# An antibody against a helix-turn-helix protein, side chain by side chain

An aspartate sits in a loop of our target, a helix-turn-helix DNA binding domain protein, where the starting antibody Fv offers it hydrogen bonds from both side chain and backbone. All structures and outcomes here are computed, not measured.

Target: MTTITARPLHVIADEIKRDWAKPYYGAVPYLDAMAALGDIDERYGCDSAESIVLHFLANSGTWRGAVARRIKKELTEILG

Starting antibody: VH: QVQLVQSGAEVKKPGSSVKVSCKASGYKLRDSFMHWVRQAPGQGLEWMGEIIVELDLTDYNQRFKGRVTITADESTSTAYMELSSLRSEDTAVYYCARELLQNGTYFDIWGQGTLVTVSS VL: DIVMTQTPLSLSVTPGQPASISCRSSQSLFSILIGDLLHWYLQKPGQSPQLLIYEASKRASGVPDRFSGSGSGTDFTLKISRVEAEDVGVYYCMQGKQRRRTFGQGTKLEIK

The two are predicted to dock like this:
């Protein structure tokens, strides 16, 4: 029996930074916040990790390609 | 210039479904969340759900127990809200409302509203 | 859900006089990345709601400067320095801190 768990948000953020070398400036604060987070139930100060991920995705429209599609799907699944 | 134009008023029987449309003009629908909010006669505003159009990502108010479905068709610049298993208490004006992706969670443009009347 | 409580629910004002509407939330609306996620709408008679104030204190485009918003955290206030006849309607606060938005009950403003 194989169990799959979500990757930590900071691990996902590191892969995003490697693939999206010049992120849209509006996404940068959320991407940086993700780099400080583990799971979706954590908080970034007074903000939920859920809110951080949602706003990253909302600002990710110019990030394209196979890695982008896979990670956007992964993050969408994490949000539920 | 920017506007949201909704479909016309509807009269429905209990147990049926209604699908309200919201056509956007003056901007690209994919640059927004589209929200749906309803207002029963003489009552306040109740959030029903949202769609992030570019991602086809939805979230719904659990009060509706899966009776609401929100969709968008970017090729026609139109968002839709479908409410199924209608009850008399679903009689309300239904609004679409835009949140731009870069905005701070507020609705800057609202549709004119669609009256849905549920009666025998 | 974040509960939004408005007071008063009804307000009758002589033209030219000030008005003040309070909105309280059951949880803080502050976001470290954005600010206070409290927004005000006006619904004039027979119309859809329109944005008045966003992020507690920022006026929407075209909103006269007699409207001002203040407050932070859980306590917010909308003020009209001089009420005019066109200000009649129902005022709603809305929180944007959670994905599920919630509104206050509304404050009906009438001219006396």
């Amino acid at each position: 029996m194989t169990t799959i768990t979500a990757r930590p948000l900071h691990v996902i953020a590191d892969e995003i930074k490697r693939d999206w070398a010049k992120p849209y400036y509006g996404a940068v604060p959320y991407l940086d916040a993700m780099a400080a987070l583990g799971d979706i139930d954590e908080r970034y100060g007074c903000d939920s990790a859920e809110s951080i991920v949602l706003h990253f995705l909302a600002n990710s429209g110019t990030w394209r390609g196979a890695v982008a599609r896979r990670i956007k799907k992964e993050l969408t699944e994490i949000l539920g | 210039q920017v506007q949201l134009v909704q479909s016309g008023a509807e009269v429905k029987k209990p147990g049926s479904s209604v699908k309200v449309s919201c056509k956007a003009s003056g901007y690209k629908l994919r640059d927004s969340f589209m929200h749906w909010v309803r207002q029963a006669p003489g009552q306040g505003l109740e959030w029903m759900g949202e769609i992030i159009v570019e991602l086809d990502l939805t979230d719904y108010n659990q009060r509706f127990k899966g009776r609401v479905t929100i969709t968008a068709d970017e090729s026609t610049s139109t968002a839709y809200m479908e409410l199924s298993s209608l009850r008399s208490e679903d009689t309300a004006v239904y609004y679409c409302a835009r949140e731009l992706l870069q905005n701070g969670t507020y609705f800057d443009i609202w549709g004119q509203g669609t009256l849905v009347t549920v009666s025998s | 859900d974040i509960v939004m409580t408005q007071t008063p629910l009804s307000l009758s004002v002589t033209p030219g006089q000030p008005a003040s509407i309070s909105c309280r939330s059951s949880q803080s609306l502050f976001s470290i990345l954005i600010g206070d996620l409290l927004h005000w709408y006006l619904q004039k008679p027979g119309q859809s709601p329109q944005l008045l104030i966003y992020e507690a204190s920022k006026r929407a485009s075209g909103v006269p400067d007699r409207f001002s918003g203040s407050g932070s955290g859980t306590d917010f206030t909308l003020k009209i320095s001089r009420v005019e006849a066109e200000d009649v309607g129902v005022y709603y606060c809305m929180q944007g801190k959670q994905r599920r938005r919630t509104f206050g009950q509304g404050t009906k403003l009438e001219i006396k």

That aspartate is target D47, with numbering sequential along each chain. Each variant is built on and compared with the baseline, the best design so far.

## The light-chain loops near target D47

The first variant combines light-chain F30->W and S31->F. F30 rests against target C46, and S31 hydrogen-bonds to D47. Following these mutations, predicted binding is sharply reduced, and no reliable pose emerges. Phenylalanine cannot make serine's hydrogen bond, though added bulk at either position could also be responsible.

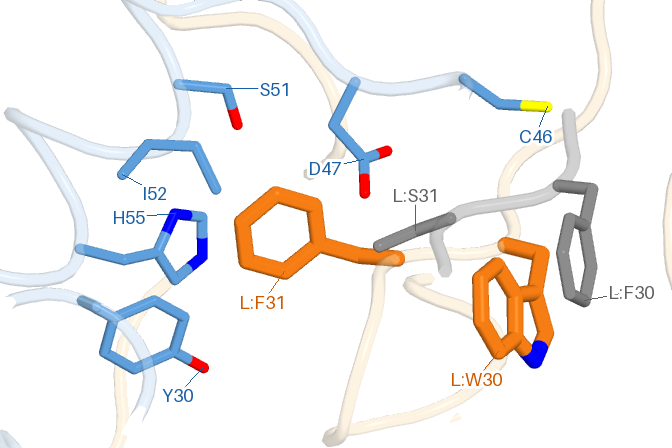
Light-chain F30->W and S31->F near target C46 and D47, with old side chains gray, new ones orange and target residues blue. The close-ups each come from a single predicted structure, whose polar contacts are dashed; the text counts only contacts that most of the models share.

Light-chain S31->Y comes with light-chain R99->N, replacing that same serine and an arginine that touches target L54 and forms a salt bridge with E50. Predicted affinity falls far below the baseline. The pose is uncertain, but crowding near D47 and loss of the charge pair are both plausible causes.

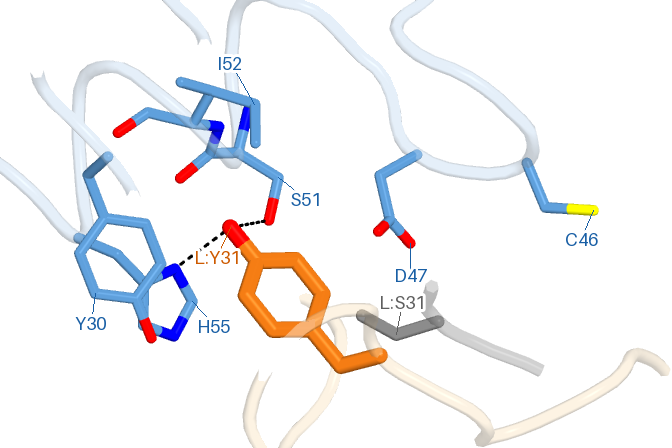
Light-chain S31->Y near target C46, D47 and S51.

## CDR-H2 at target T76, with light-chain partners

Heavy-chain L57->F enlarges a side chain lying against target T76, while light-chain R99->L removes the charge facing E50. The pair appears to impair modelled binding, and the antibody cannot be placed confidently. Leucine cannot form the salt bridge, which may contribute.

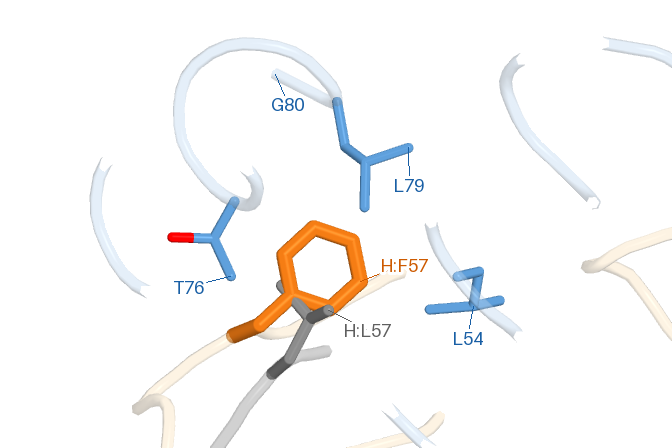
Heavy-chain L57->F near target T76, L79 and G80.

The binder is next changed by heavy-chain L57->F and light-chain S31->N, at the contacts with target T76 and D47. What follows is a large predicted impairment, with no dependable pose to explain it. The starting design remains the baseline.

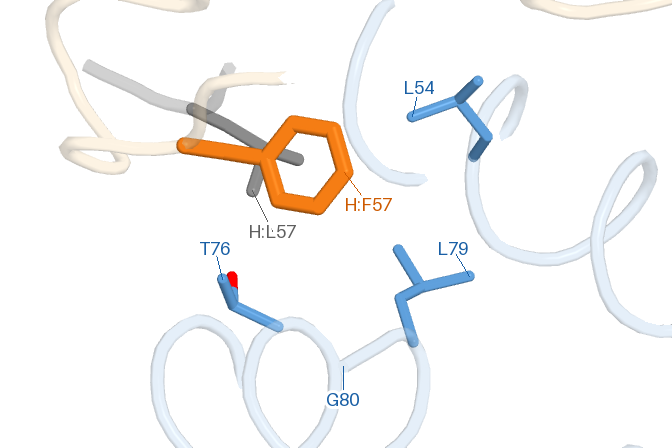
Heavy-chain L57->F beside target L54 and T76.

## Packing around target Y30, H55 and T76

Light-chain L33->F alone replaces a leucine touching target Y30 and I52. Following this mutation, predicted binding is greatly enhanced, and the variant becomes the baseline. The ring keeps those neighbours and also reaches target P29, A33, Y44 and D47. It probably fills a largely hydrophobic pocket that leucine only partly occupies.

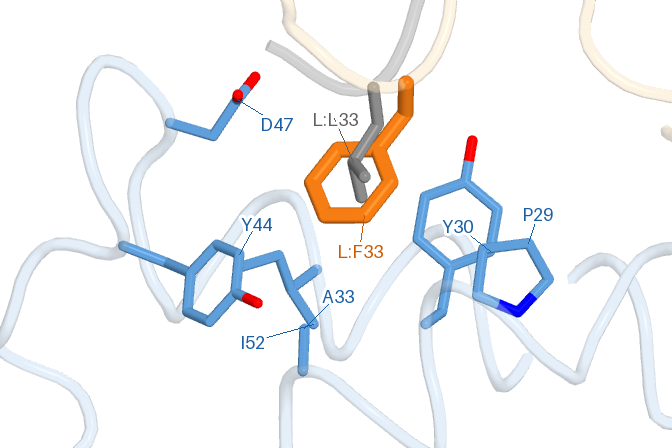
Light-chain L33->F among target P29, Y30, A33, Y44, D47 and I52.

The next variant carries heavy-chain L57->H and G104->P. The leucine touches target T76, while the glycine has no consistent partner. Predicted affinity increases, and both mutations are carried forward. H57 now meets target T76 and G80, and P104 lies against H55, although heavy-chain D59 ends up near the like-charged target E50. Proline may stiffen CDR-H3, and histidine may suit the target's exposed end, but their contributions are not separated here.

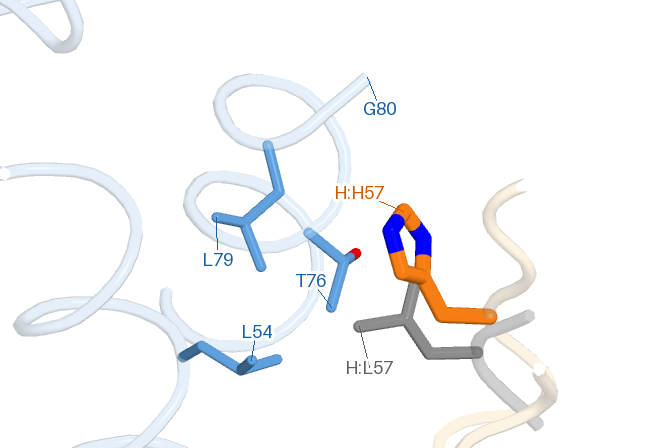
Heavy-chain L57->H near target T76 and G80.

## CDR-H3 at target A58, and neighbouring loops

Heavy-chain F33->L and L101->W alter residues touching target L54 and A58, respectively. Together they appear to have little effect on predicted binding, so neither is kept. W101 covers target L57 and A58, but heavy-chain L33 has no stable contact, and heavy-chain L55 loses target L57. Gains and losses may cancel.

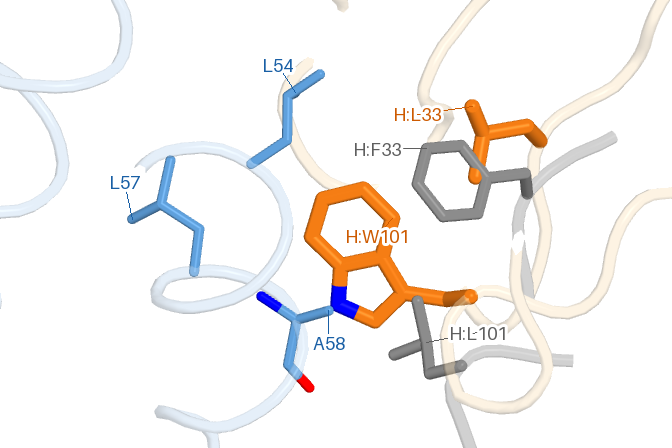
Heavy-chain F33->L and L101->W near target L54, L57 and A58.

Heavy-chain L101->N changes the contact with target A58, and light-chain F33->L takes the ring out of the Y30 pocket. What follows for predicted binding is impairment. N101 hydrogen-bonds to the A58 backbone, and light-chain K97 gains a salt bridge with D47, but the leucine no longer reaches target P29 or A33. Given the earlier single mutation, the emptier pocket is the likely cost.

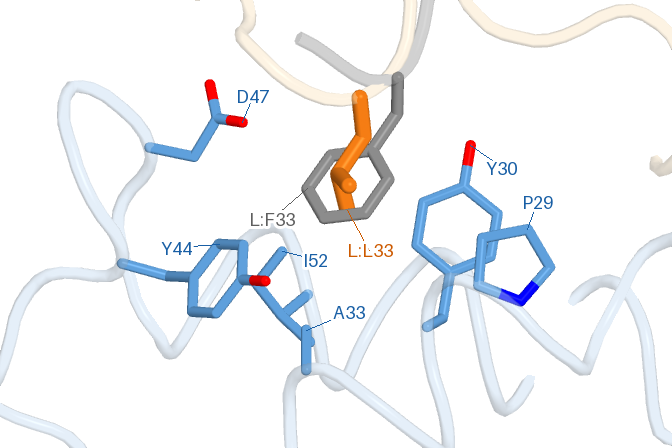
Light-chain F33->L among target P29, Y30, A33 and Y44.

Heavy-chain L101->N, at target A58, is now paired with light-chain I34->L, whose isoleucine only grazes Y30 and H55. Following these mutations, predicted binding is essentially unaltered, and the baseline stands. N101 again bonds to the A58 backbone, while L34 stays peripheral. The new hydrogen bond may only repay the cost of taking an amide out of water.

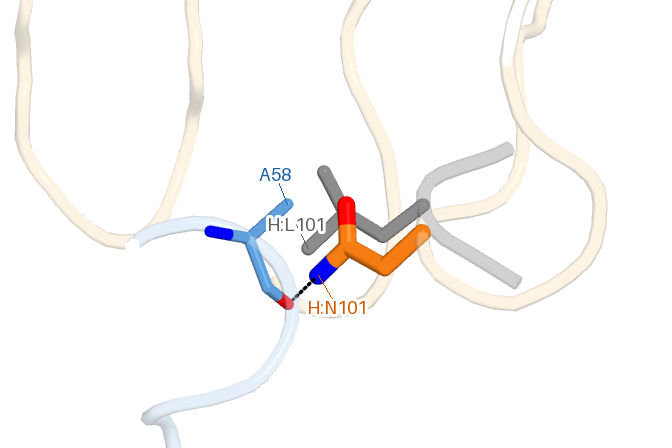
Heavy-chain L101->N beside target A58.

## CDR-L1 and the heavy-chain loops

Heavy-chain H57->D replaces the ring against target T76 and G80, and light-chain I34->Q makes the glancing contact with Y30 and H55 polar. Predicted affinity drops steeply. Q34 and heavy-chain N103 hydrogen-bond to target H55, but heavy-chain P104 loses its packing there, and D57 no longer touches G80. A negative charge near the target's C-terminus could be costly, as could the rearrangement around H55.

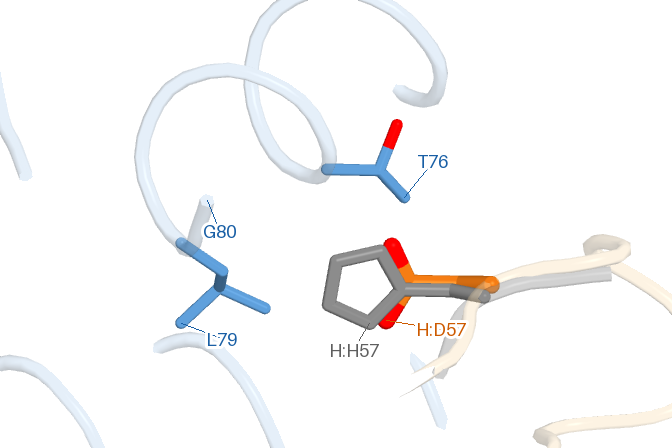
Heavy-chain H57->D near target T76, L79 and G80.

Heavy-chain P104->G removes the ring against target H55, while light-chain S31->N lengthens the partner of D47. The combination appears to weaken modelled binding. N31 keeps the hydrogen bond, but G104 makes no lasting contact and light-chain F33 slips off D47. Lost packing and a looser loop may outweigh the new salt bridges, from heavy-chain E54 to target K72 and from light-chain K97 to D47.

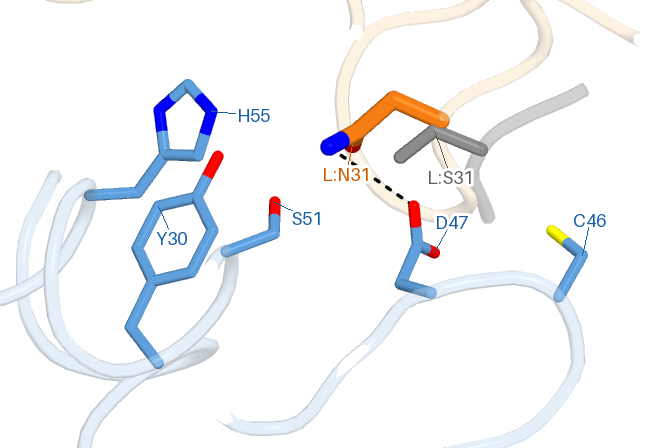
Light-chain S31->N near target C46, D47 and S51.

The binder is changed by heavy-chain T58->N, where threonine just brushes target G80, and light-chain F33->W, in the Y30 pocket. A severe predicted impairment follows, without a trustworthy pose. Tryptophan may be too large for the pocket, though the heavy-chain mutation could share the blame.

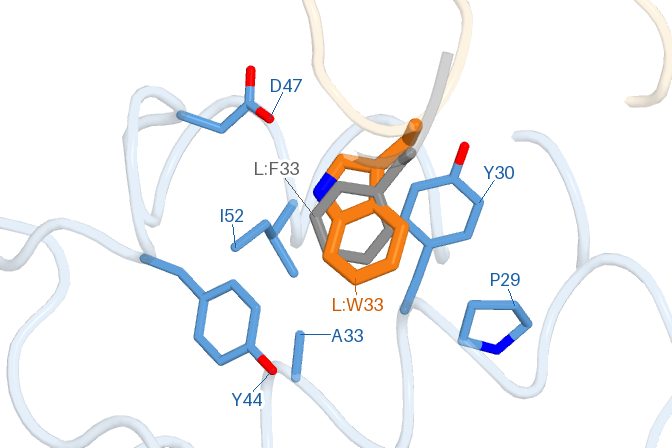
Light-chain F33->W among target P29, Y30, Y44 and I52.

Heavy-chain L101->M and light-chain S31->R alter the packing against target A58 and the hydrogen bond to D47. Following them, predicted binding is greatly reduced, and the pose is unresolved. Arginine might seem a natural partner for aspartate, but every variant that enlarges light-chain S31 fares worse, suggesting that space matters more than charge here.

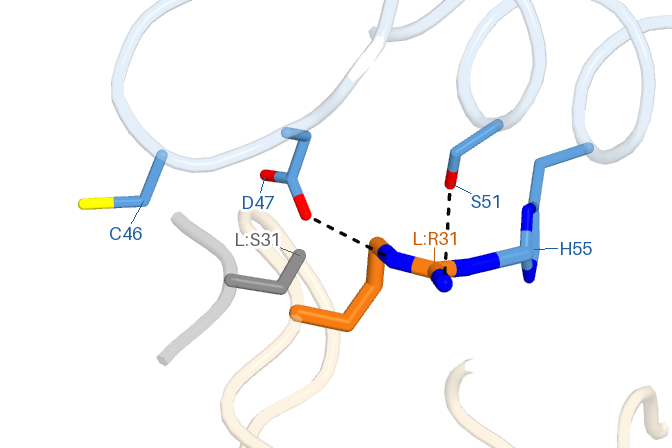
Light-chain S31->R near target D47, S51 and H55.

## CDR-H2 along the target's helices

This variant joins heavy-chain I52->F with heavy-chain L101->N. In the baseline, I52 has no steady partner and L101 touches target A58. Predicted affinity increases, and both mutations enter the baseline. F52 spreads across target L54, L57 and A58, N101 stays against A58, and heavy-chain Q102 gains packing with Y24. Since L101->N brings no net gain in its other pairings, the ring's reach over this hydrophobic patch is the likelier explanation, although it is not tested alone.

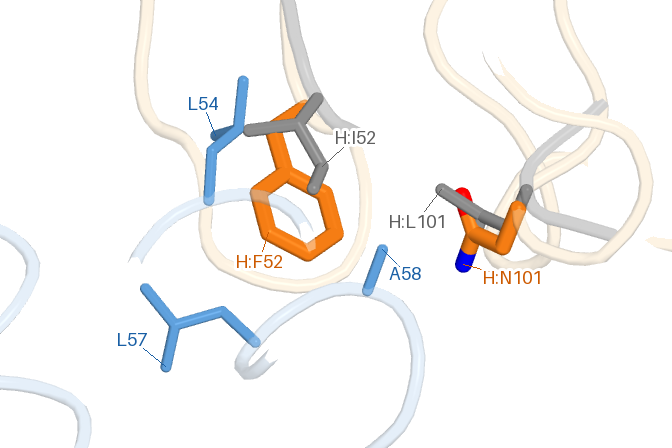
Heavy-chain I52->F and L101->N near target L54, L57 and A58.

Heavy-chain H57->N replaces a histidine that now rests on target T76 and hydrogen-bonds to the backbones of T76 and G80. It appears to leave predicted binding about the same and is not adopted. Asparagine retains only the T76 packing, suggesting that those hydrogen bonds add little.

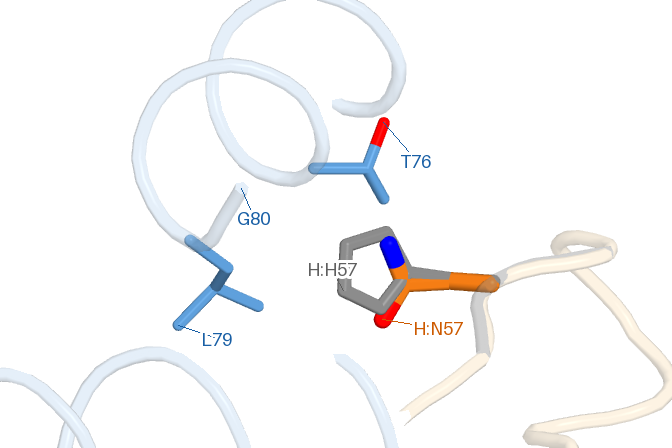
Heavy-chain H57->N near target T76 and G80.

## The whole interface

The best design carries light-chain L33->F and heavy-chain I52->F, L57->H, L101->N and G104->P. It is predicted to bind far better than the start, with a confidently modelled interface.

Final antibody: VH: QVQLVQSGAEVKKPGSSVKVSCKASGYKLRDSFMHWVRQAPGQGLEWMGEIFVELDHTDYNQRFKGRVTITADESTSTAYMELSSLRSEDTAVYYCARELNQNPTYFDIWGQGTLVTVSS VL: DIVMTQTPLSLSVTPGQPASISCRSSQSLFSIFIGDLLHWYLQKPGQSPQLLIYEASKRASGVPDRFSGSGSGTDFTLKISRVEAEDVGVYYCMQGKQRRRTFGQGTKLEIK

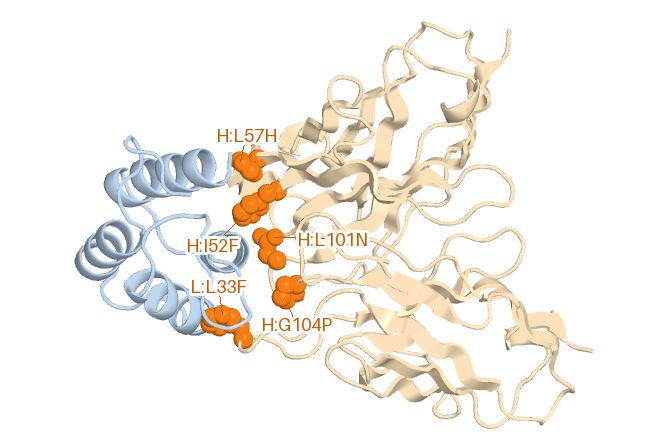
The final complex, with the target pale blue, the antibody pale orange and side chains that differ from the start as orange spheres.

The predictions most clearly favor phenylalanine at light-chain 33, in the pocket lined by target Y30, Y44 and I52. Nearby, they favor a small serine at light-chain 31 for bonding to D47, and keeping arginine at light-chain 99, though both are tested only in paired mutations.

On the heavy chain, also from paired mutations, they favor phenylalanine at 52 against target L54, L57 and A58, and proline at 104 against H55. Heavy-chain 57 accepts histidine or asparagine beside target T76, and heavy-chain 101 seems tolerant of varied side chains touching A58.

The likely things to avoid are bulk at light-chain 31, tryptophan at light-chain 33, a negative charge at heavy-chain 57, and trading close packing for extra polar contacts.